# Mutating a minibinder against ribosomal protein L7Ae/L30e/S12e/Gadd45

The target is ribosomal protein L7Ae/L30e/S12e/Gadd45 from Eubacteriales.

Target sequence: MMENRIYQMIALCQKARQLVAGEFAAKQAVLEQEAKLVIIAEDASHNTKKLFNDKSGYRNISCKEWGTKEKLGSILGKEPRAVIAIVDENFAKKIDEMISKSQ

Starting binder: QHHEEEENELERIEREADKNFYAKIRALMKELNNGYMSEEEFFRIVRRLAREHERFKYRFRRRRRRRRRRRRRR

The two are predicted to dock like this:
Amino acid sequence: MMENRIYQMIALCQKARQLVAGEFAAKQAVLEQEAKLVIIAEDASHNTKKLFNDKSGYRNISCKEWGTKEKLGSILGKEPRAVIAIVDENFAKKIDEMISKSQ
Amino acid sequence: QHHEEEENELERIEREADKNFYAKIRALMKELNNGYMSEEEFFRIVRRLAREHERFKYRFRRRRRRRRRRRRRR
């Protein structure tokens, strides 16, 4: 399924050290304009969704609600994660495209 | 050869190998975005590179373990 390939691409992005995970790290990447794509888990809180959609939108950073906290955490070898930020433009472009096609 | 110098050189070699691996992955992602390869080919190549990278790192970790054992016994 396309969903599994998106998670695989995110895991590869981490292997290449081109993402940060967790609300604090992702927020810093957005504020510093290092983030190229923000992914918010669909089961993230309303406050988290609002915060990242607002901060990213103000800075013209693409922001997508996709996946679950549990799956995003597990593919990264971490606890559940509500937010991740992709900092590489090529990974961001491909992952963003894949998410858009899946939706 | 000096113990610390060899350890520092092994760490440097491993960091350079990591850097080269990351650079190869980023270059492949660019090729994928530009339409020069399929997703299937991309993942096939990446899996091969990842296996080779881990095999390389395993050799260095084994070498470091052998040296630490000799140091502790002496």

All structures and binding outcomes here are computed rather than measured.

## Step 1

Q: With Y22F and R26Q in its first helix, how would the binder fare against the starting baseline?

A: Likely on par. Tyr22 packs on target Lys15, Ala16 and Arg17 and hydrogen-bonds to Arg17; phenylalanine, lacking the hydroxyl, keeps only Ala16. Position 26 trades contact with target Gln18 for a hydrogen bond to target Asp88, possibly compensating. Neither mutation is kept.

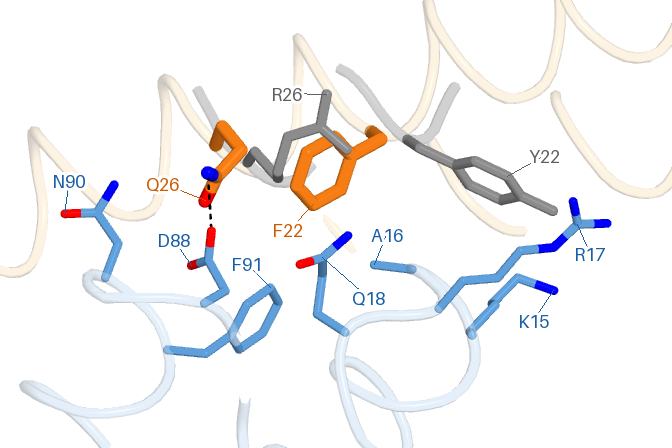
Y22F and R26Q near target Ala16, Arg17 and Asp88, with old side chains gray, new ones orange and target residues blue. Here and below, any dashes link polar atoms that lie close in one sampled model; only those that persist from model to model count as bonds in the text.

## Step 2

Q: Would M29Q and L32M, in the first helix, be worth keeping?

A: No, predicted binding declines sharply. Met29 lies against target Met9, Asn90, Phe91 and Lys94, while Gln29 retains only Asn90 and Phe91. Met32 keeps leucine's contact with target Lys94 and adds Met9. A polar amide may suit this greasy patch poorly, though neither mutation is tested alone.

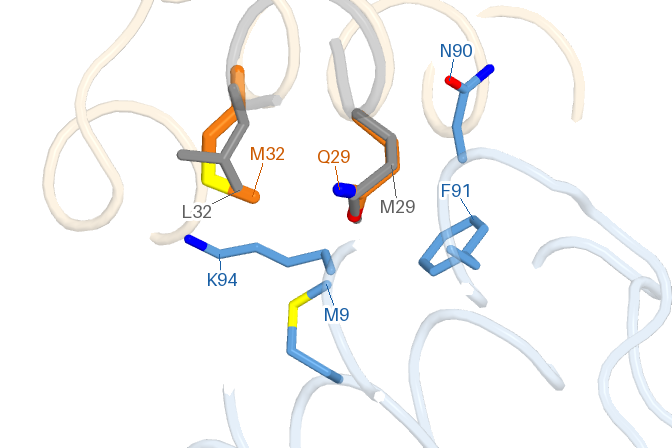
M29Q and L32M beside target Met9, Asn90, Phe91 and Lys94.

## Step 3

Q: What does R26A do to complex formation?

A: It is predicted to leave it unaffected. Alanine loses arginine's contact with the target's loop residue Gln18, while binder Tyr22 gains a hydrogen bond to the target's Lys15 backbone. The long side chain seems dispensable here, but the baseline stays.

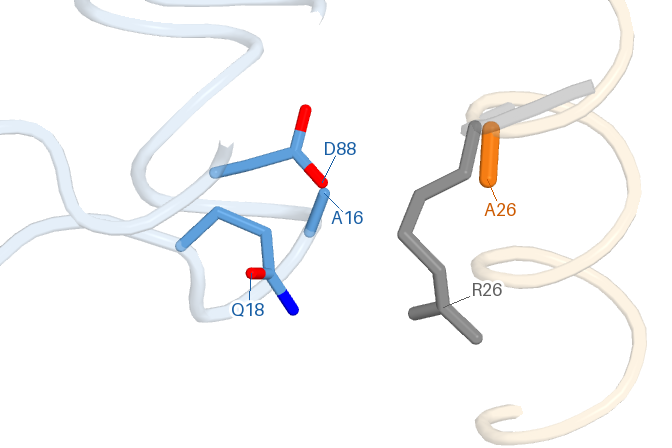
R26A near target Ala16, Gln18 and Asp88.

## Step 4

Q: Does Y22W with F43I help, hurt or do neither?

A: It hurts, in the prediction. Trp22 gives up target Lys15 and Arg17, keeps Ala16 and reaches Gln18, Asp88 and Phe91. In the second helix, Ile43 adds target Arg5 and Leu12 to phenylalanine's Gln8 and Met9. However, binder Ile25 loses target Leu12, and binder Met29 and Glu39 stop packing on target Lys94, so the new shapes may disturb the fit elsewhere.

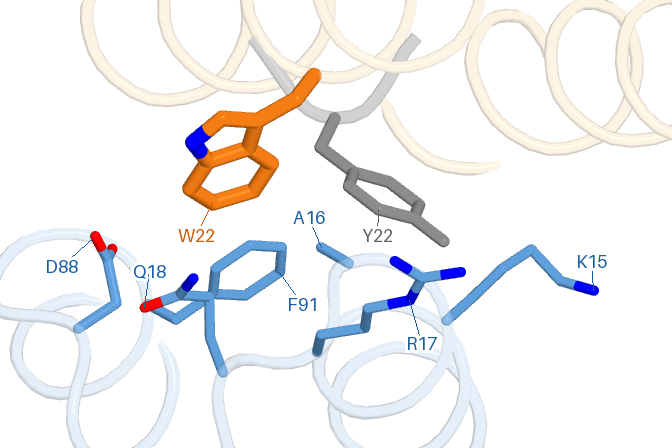
Y22W among target Ala16, Gln18, Asp88 and Phe91.

## Step 5

Q: Could Y22W with E39D weaken the interaction?

A: Unlikely; it should stay similar, and the baseline stands. Trp22 again loses the hydrogen bond to target Arg17, resting on Ala16 and Gln18. The shorter Asp39, in the second helix, keeps the salt bridge to target Lys94 without the packing. Tryptophan's tolerance here casts suspicion on F43I in step 4.

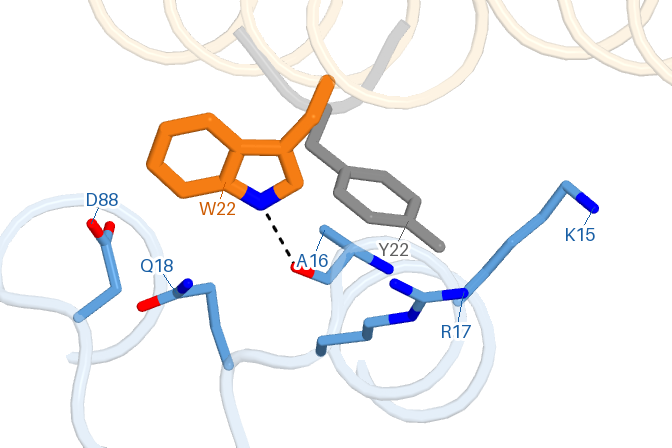
Y22W beside target Ala16, Arg17 and Gln18.

## Step 6

Q: Should a variant with R26G, E39R and F42M bind worse than the baseline?

A: Yes, far worse is predicted, and the binder cannot be placed reliably. Glycine can destabilize a helix, Arg39 would bring a positive charge toward target Lys94, and Met42 removes a ring that covers target Met9 and Leu12. Any of these could contribute.

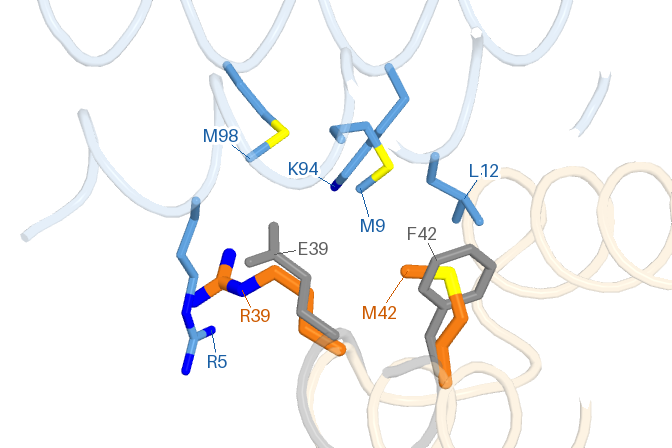
E39R and F42M laid onto the earlier pose, near target Met9, Leu12 and Lys94.

## Step 7

Q: Were the binder to carry I25L, in the first helix, how would it fare?

A: Likely better, and it becomes the baseline. Ile25 touches target Leu12 and Phe91; Leu25 keeps Leu12 and exchanges Phe91 for Lys15 and Ala16. Leucine branches farther from the backbone and favors helices more, which may seat it better along this target helix.

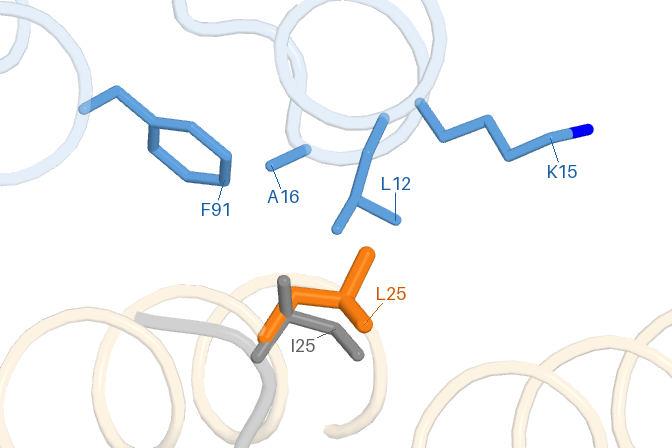
I25L with target Leu12, Lys15, Ala16 and Phe91.

## Step 8

Q: If L25Q were adopted, would it benefit binding?

A: Not especially; predicted binding barely changes, so Leu25 stays. Gln25 keeps only target Ala16, while binder Phe43 picks up target Leu12. Glutamine also favors helices and is unbranched near the backbone, so shape may matter more here than greasiness.

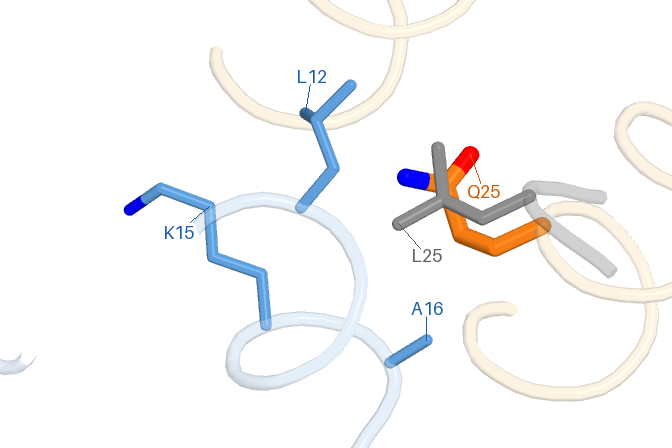
L25Q facing target Leu12, Lys15 and Ala16.

## Step 9

Q: How do Y22K, M29I and V46A affect complex formation?

A: They are predicted to favor it, and all enter the baseline. Ile29 preserves methionine's contacts with target Met9, Asn90, Phe91 and Lys94, and the smaller Ala46, in the second helix, still touches target Leu12. Lys22 keeps target Ala16 but loses tyrosine's hydrogen bond and brings a like charge near Arg17.

Elsewhere, binder Arg26 gains a salt bridge to target Asp88, while binder Glu39 loses its bridge to target Lys94. The helices may settle more snugly, but no single mutation can be credited.

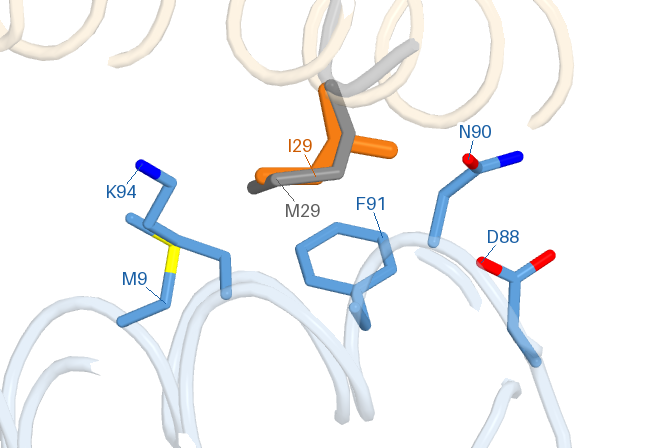
M29I against target Met9, Asn90, Phe91 and Lys94.

## Step 10

Q: Rate D18Q with F21V, both in the first helix: helpful, harmful or neutral?

A: Helpful, as modelled, and both join the baseline. Binder Asp18 has no lasting contact, whereas glutamine there hydrogen-bonds to the target's Lys15 backbone and packs on Arg17. Val21 only grazes target Lys15, which Phe21 lies against.

Binder His53 now packs on and hydrogen-bonds to that lysine, perhaps using the vacated room. Binder Glu40 gains a salt bridge to target Arg5, and binder Lys22 leaves target Arg17. The two mutations' shares cannot be separated.

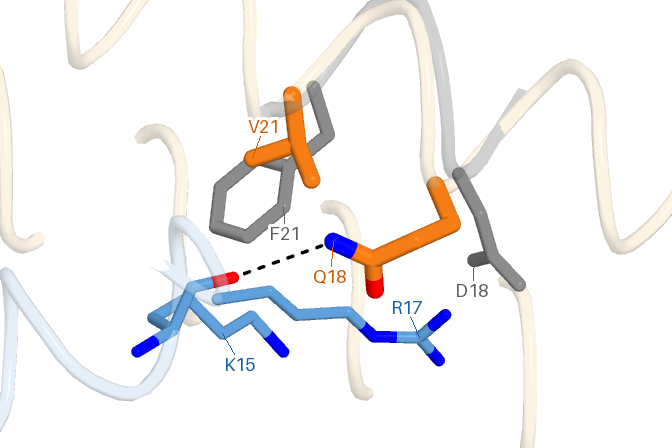
D18Q and F21V beside target Lys15 and Arg17.

## Step 11

Q: Could E14L and R72P, one in each helix, weaken the interaction?

A: Unlikely; it should stay similar, and neither is kept. Both positions lack steady target contact before and after. Binder His53 lets go of target Lys15 without an evident cost.

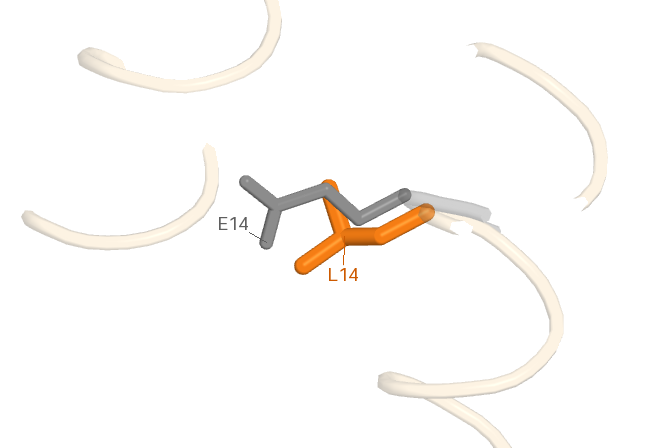
E14L, with no target residue close enough to draw.

## Step 12

Q: Should the E52D variant bind worse than the baseline?

A: No, about the same is expected. This second-helix position engages the target with neither acid, so shortening it plausibly matters little. Glu52 stays.

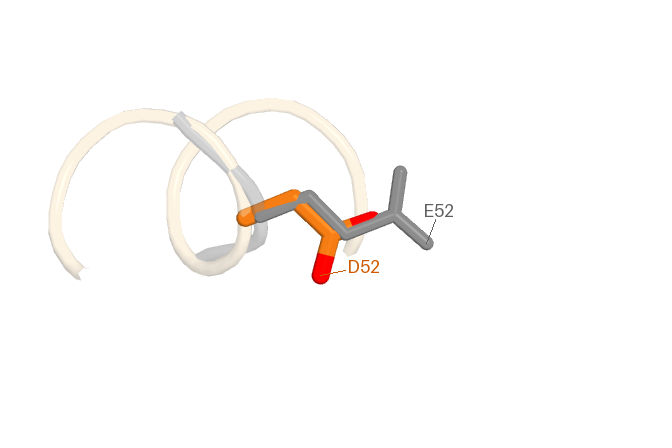
E52D, with no target residue near enough to show.

## Step 13

Q: How would a binder carrying E39V and F43I compare with the baseline?

A: Likely worse. Glu39, which now pairs with target Arg5, gives way to an uncharged valine touching target Met98. Ile43 meets the same target residues as Phe43 (Arg5, Gln8, Met9 and Leu12), but binder Ile29 loses target Met9. Both F43I variants decline, suggesting that the flat ring fits better, although the lost salt bridge may also count.

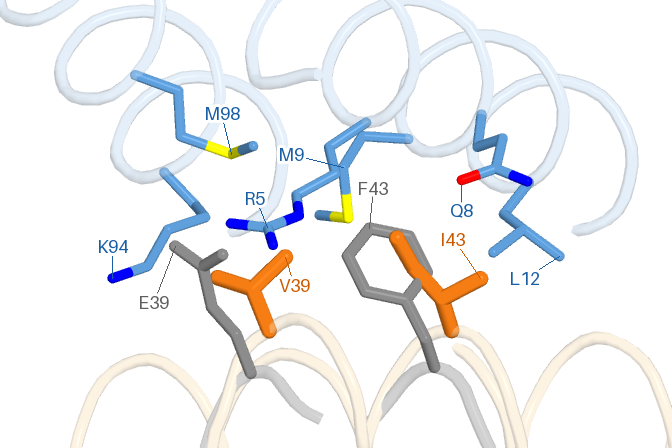
F43I and E39V near target Arg5, Met9, Leu12 and Met98.

## Step 14

Q: Would L25D, I29Q and F42K be worth adopting?

A: No, predicted binding falls steeply, with no dependable bound arrangement. In the baseline, Leu25 covers target Lys15 and Ala16, Ile29 covers target Met9 and Phe91, and Phe42 covers target Met9 and Leu12. Burying charged or polar groups there would cost them their contact with water, a plausible reason for the combined loss.

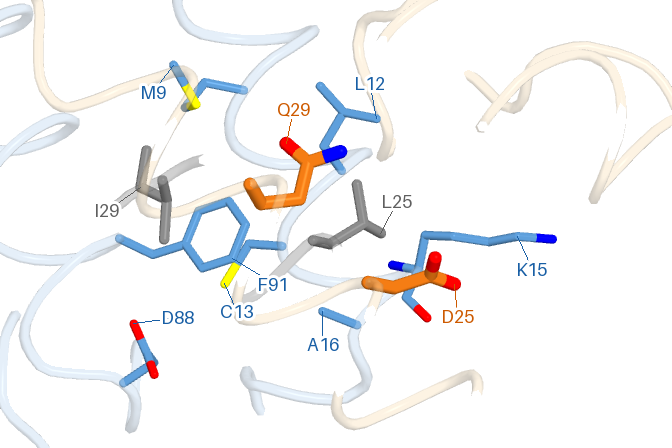
I29Q and L25D laid onto the earlier pose, near target Met9, Leu12, Ala16 and Phe91.

## Step 15

Q: What is the effect of K30R, in the first helix, on complex formation?

A: Little or none is predicted. Lysine and arginine are both long and positive, and both rest on target Asn90. The baseline keeps Lys30.

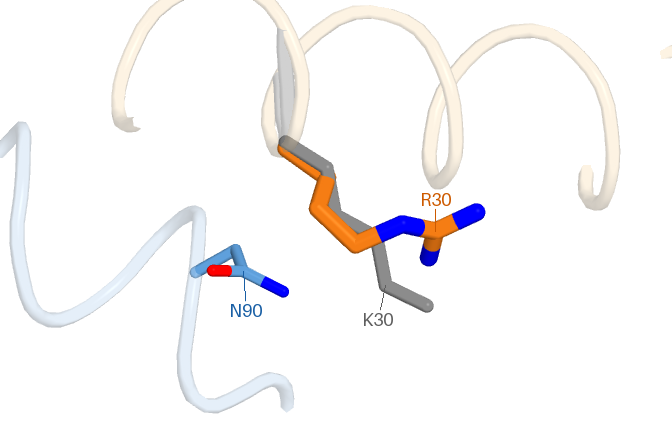
K30R beside target Asn90.

## Step 16

Q: Is K30R with R73Y a help, a hindrance or neutral?

A: Neutral in the prediction, so neither is kept. Arg30 again lies on target Asn90, and position 73, in the binder's tail, holds no target contact either way. Binder Glu40 loses its salt bridge to target Arg5, which appears dispensable.

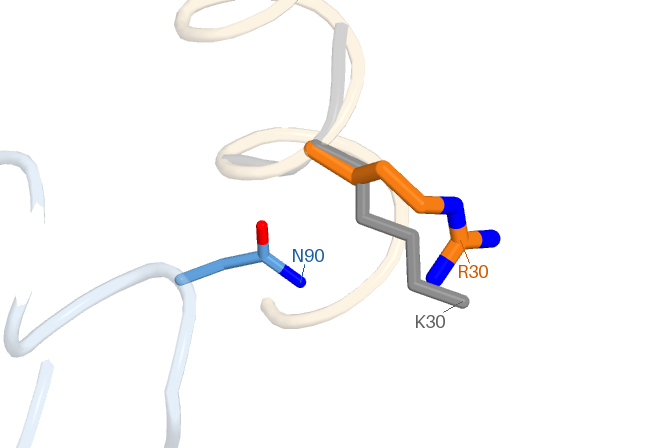
K30R next to target Asn90.

## Step 17

Q: Could K30R, L49A and H53F together weaken binding?

A: Probably not; it should stay similar, leaving the baseline unchanged. Arg30 keeps target Asn90, and position 49, in the second helix, has no steady contact before or after. Phe53 cannot make histidine's hydrogen bond to target Lys15 and loses the packing too. As in step 11, that contact seems optional.

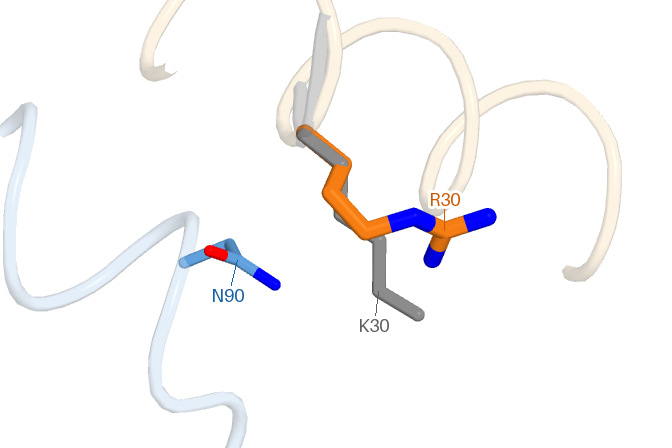
K30R alongside target Asn90.

## Step 18

Q: Should R47E, in the second helix, make binding worse?

A: No, it is predicted to be about the same, and Arg47 stays. Arginine hydrogen-bonds to target Gln8, whereas glutamate merely brushes Gln8 and Leu12. Binder Glu39 and Glu40 also lose their salt bridges to target Arg5. These polar contacts apparently add little, perhaps because water competes for them.

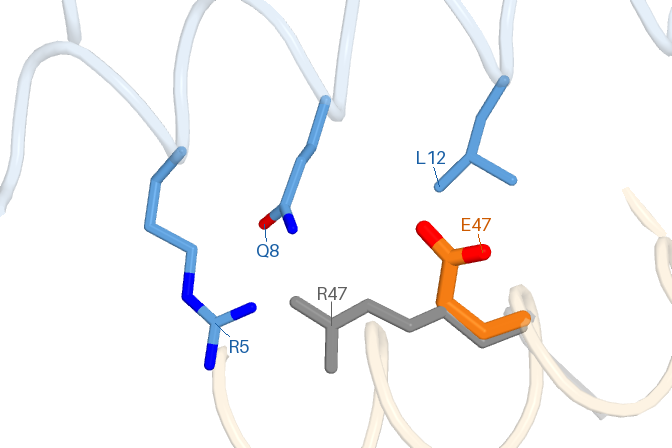
R47E near target Arg5, Gln8 and Leu12.

## Step 19

Q: Were the binder to carry F42D, how would it fare against the baseline?

A: Likely far worse, with no trustworthy placement on the target. Phe42 packs on target Met9 and Leu12, and aspartate offers that nonpolar surface a small, charged group. This single mutation suggests that changing Phe42 may also contribute to the losses in steps 6 and 14.

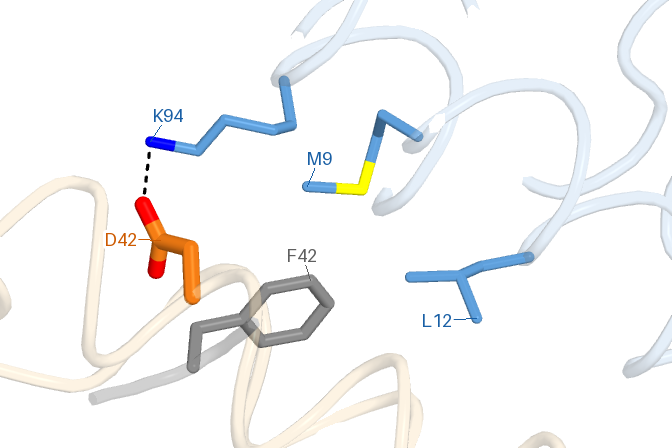
F42D laid onto the earlier pose, near target Met9, Leu12 and Lys94.

## What the target wants

The best design is the baseline from step 10, carrying D18Q, F21V, Y22K, I25L, M29I and V46A. It is predicted to bind far better than the start, with a confidently modelled interface.

Final binder: QHHEEEENELERIEREAQKNVKAKLRALIKELNNGYMSEEEFFRIARRLAREHERFKYRFRRRRRRRRRRRRRR

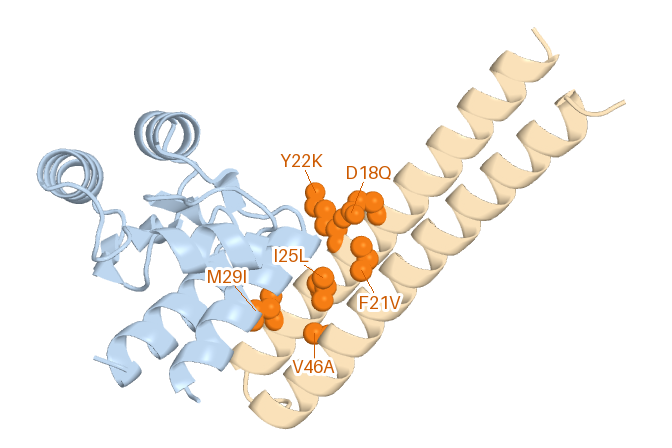
The final complex, with the target pale blue, the binder pale orange and side chains that differ from the start as orange spheres.

The predictions favor nonpolar cover for target Met9, Leu12 and Phe91. Binder Phe42 has the clearest support. Phe43 and isoleucine or methionine at 29 also appear to carry the interface, though that evidence comes from combined mutations.

Along target Lys15 and Ala16, the predictions prefer leucine to isoleucine at binder position 25 and tolerate glutamine. They also favor binder Gln18, which reaches the target backbone, paired with the smaller Val21, and Lys22 with Ile29 and Ala46. Binder positions 22, 26, 30, 47 and 53 accept substitutions, and mutations away from the interface make little predicted difference.

The predictions argue most directly against aspartate at binder position 42. They also disfavor every variant tried with Gln29, Ile43 or another replacement for Phe42.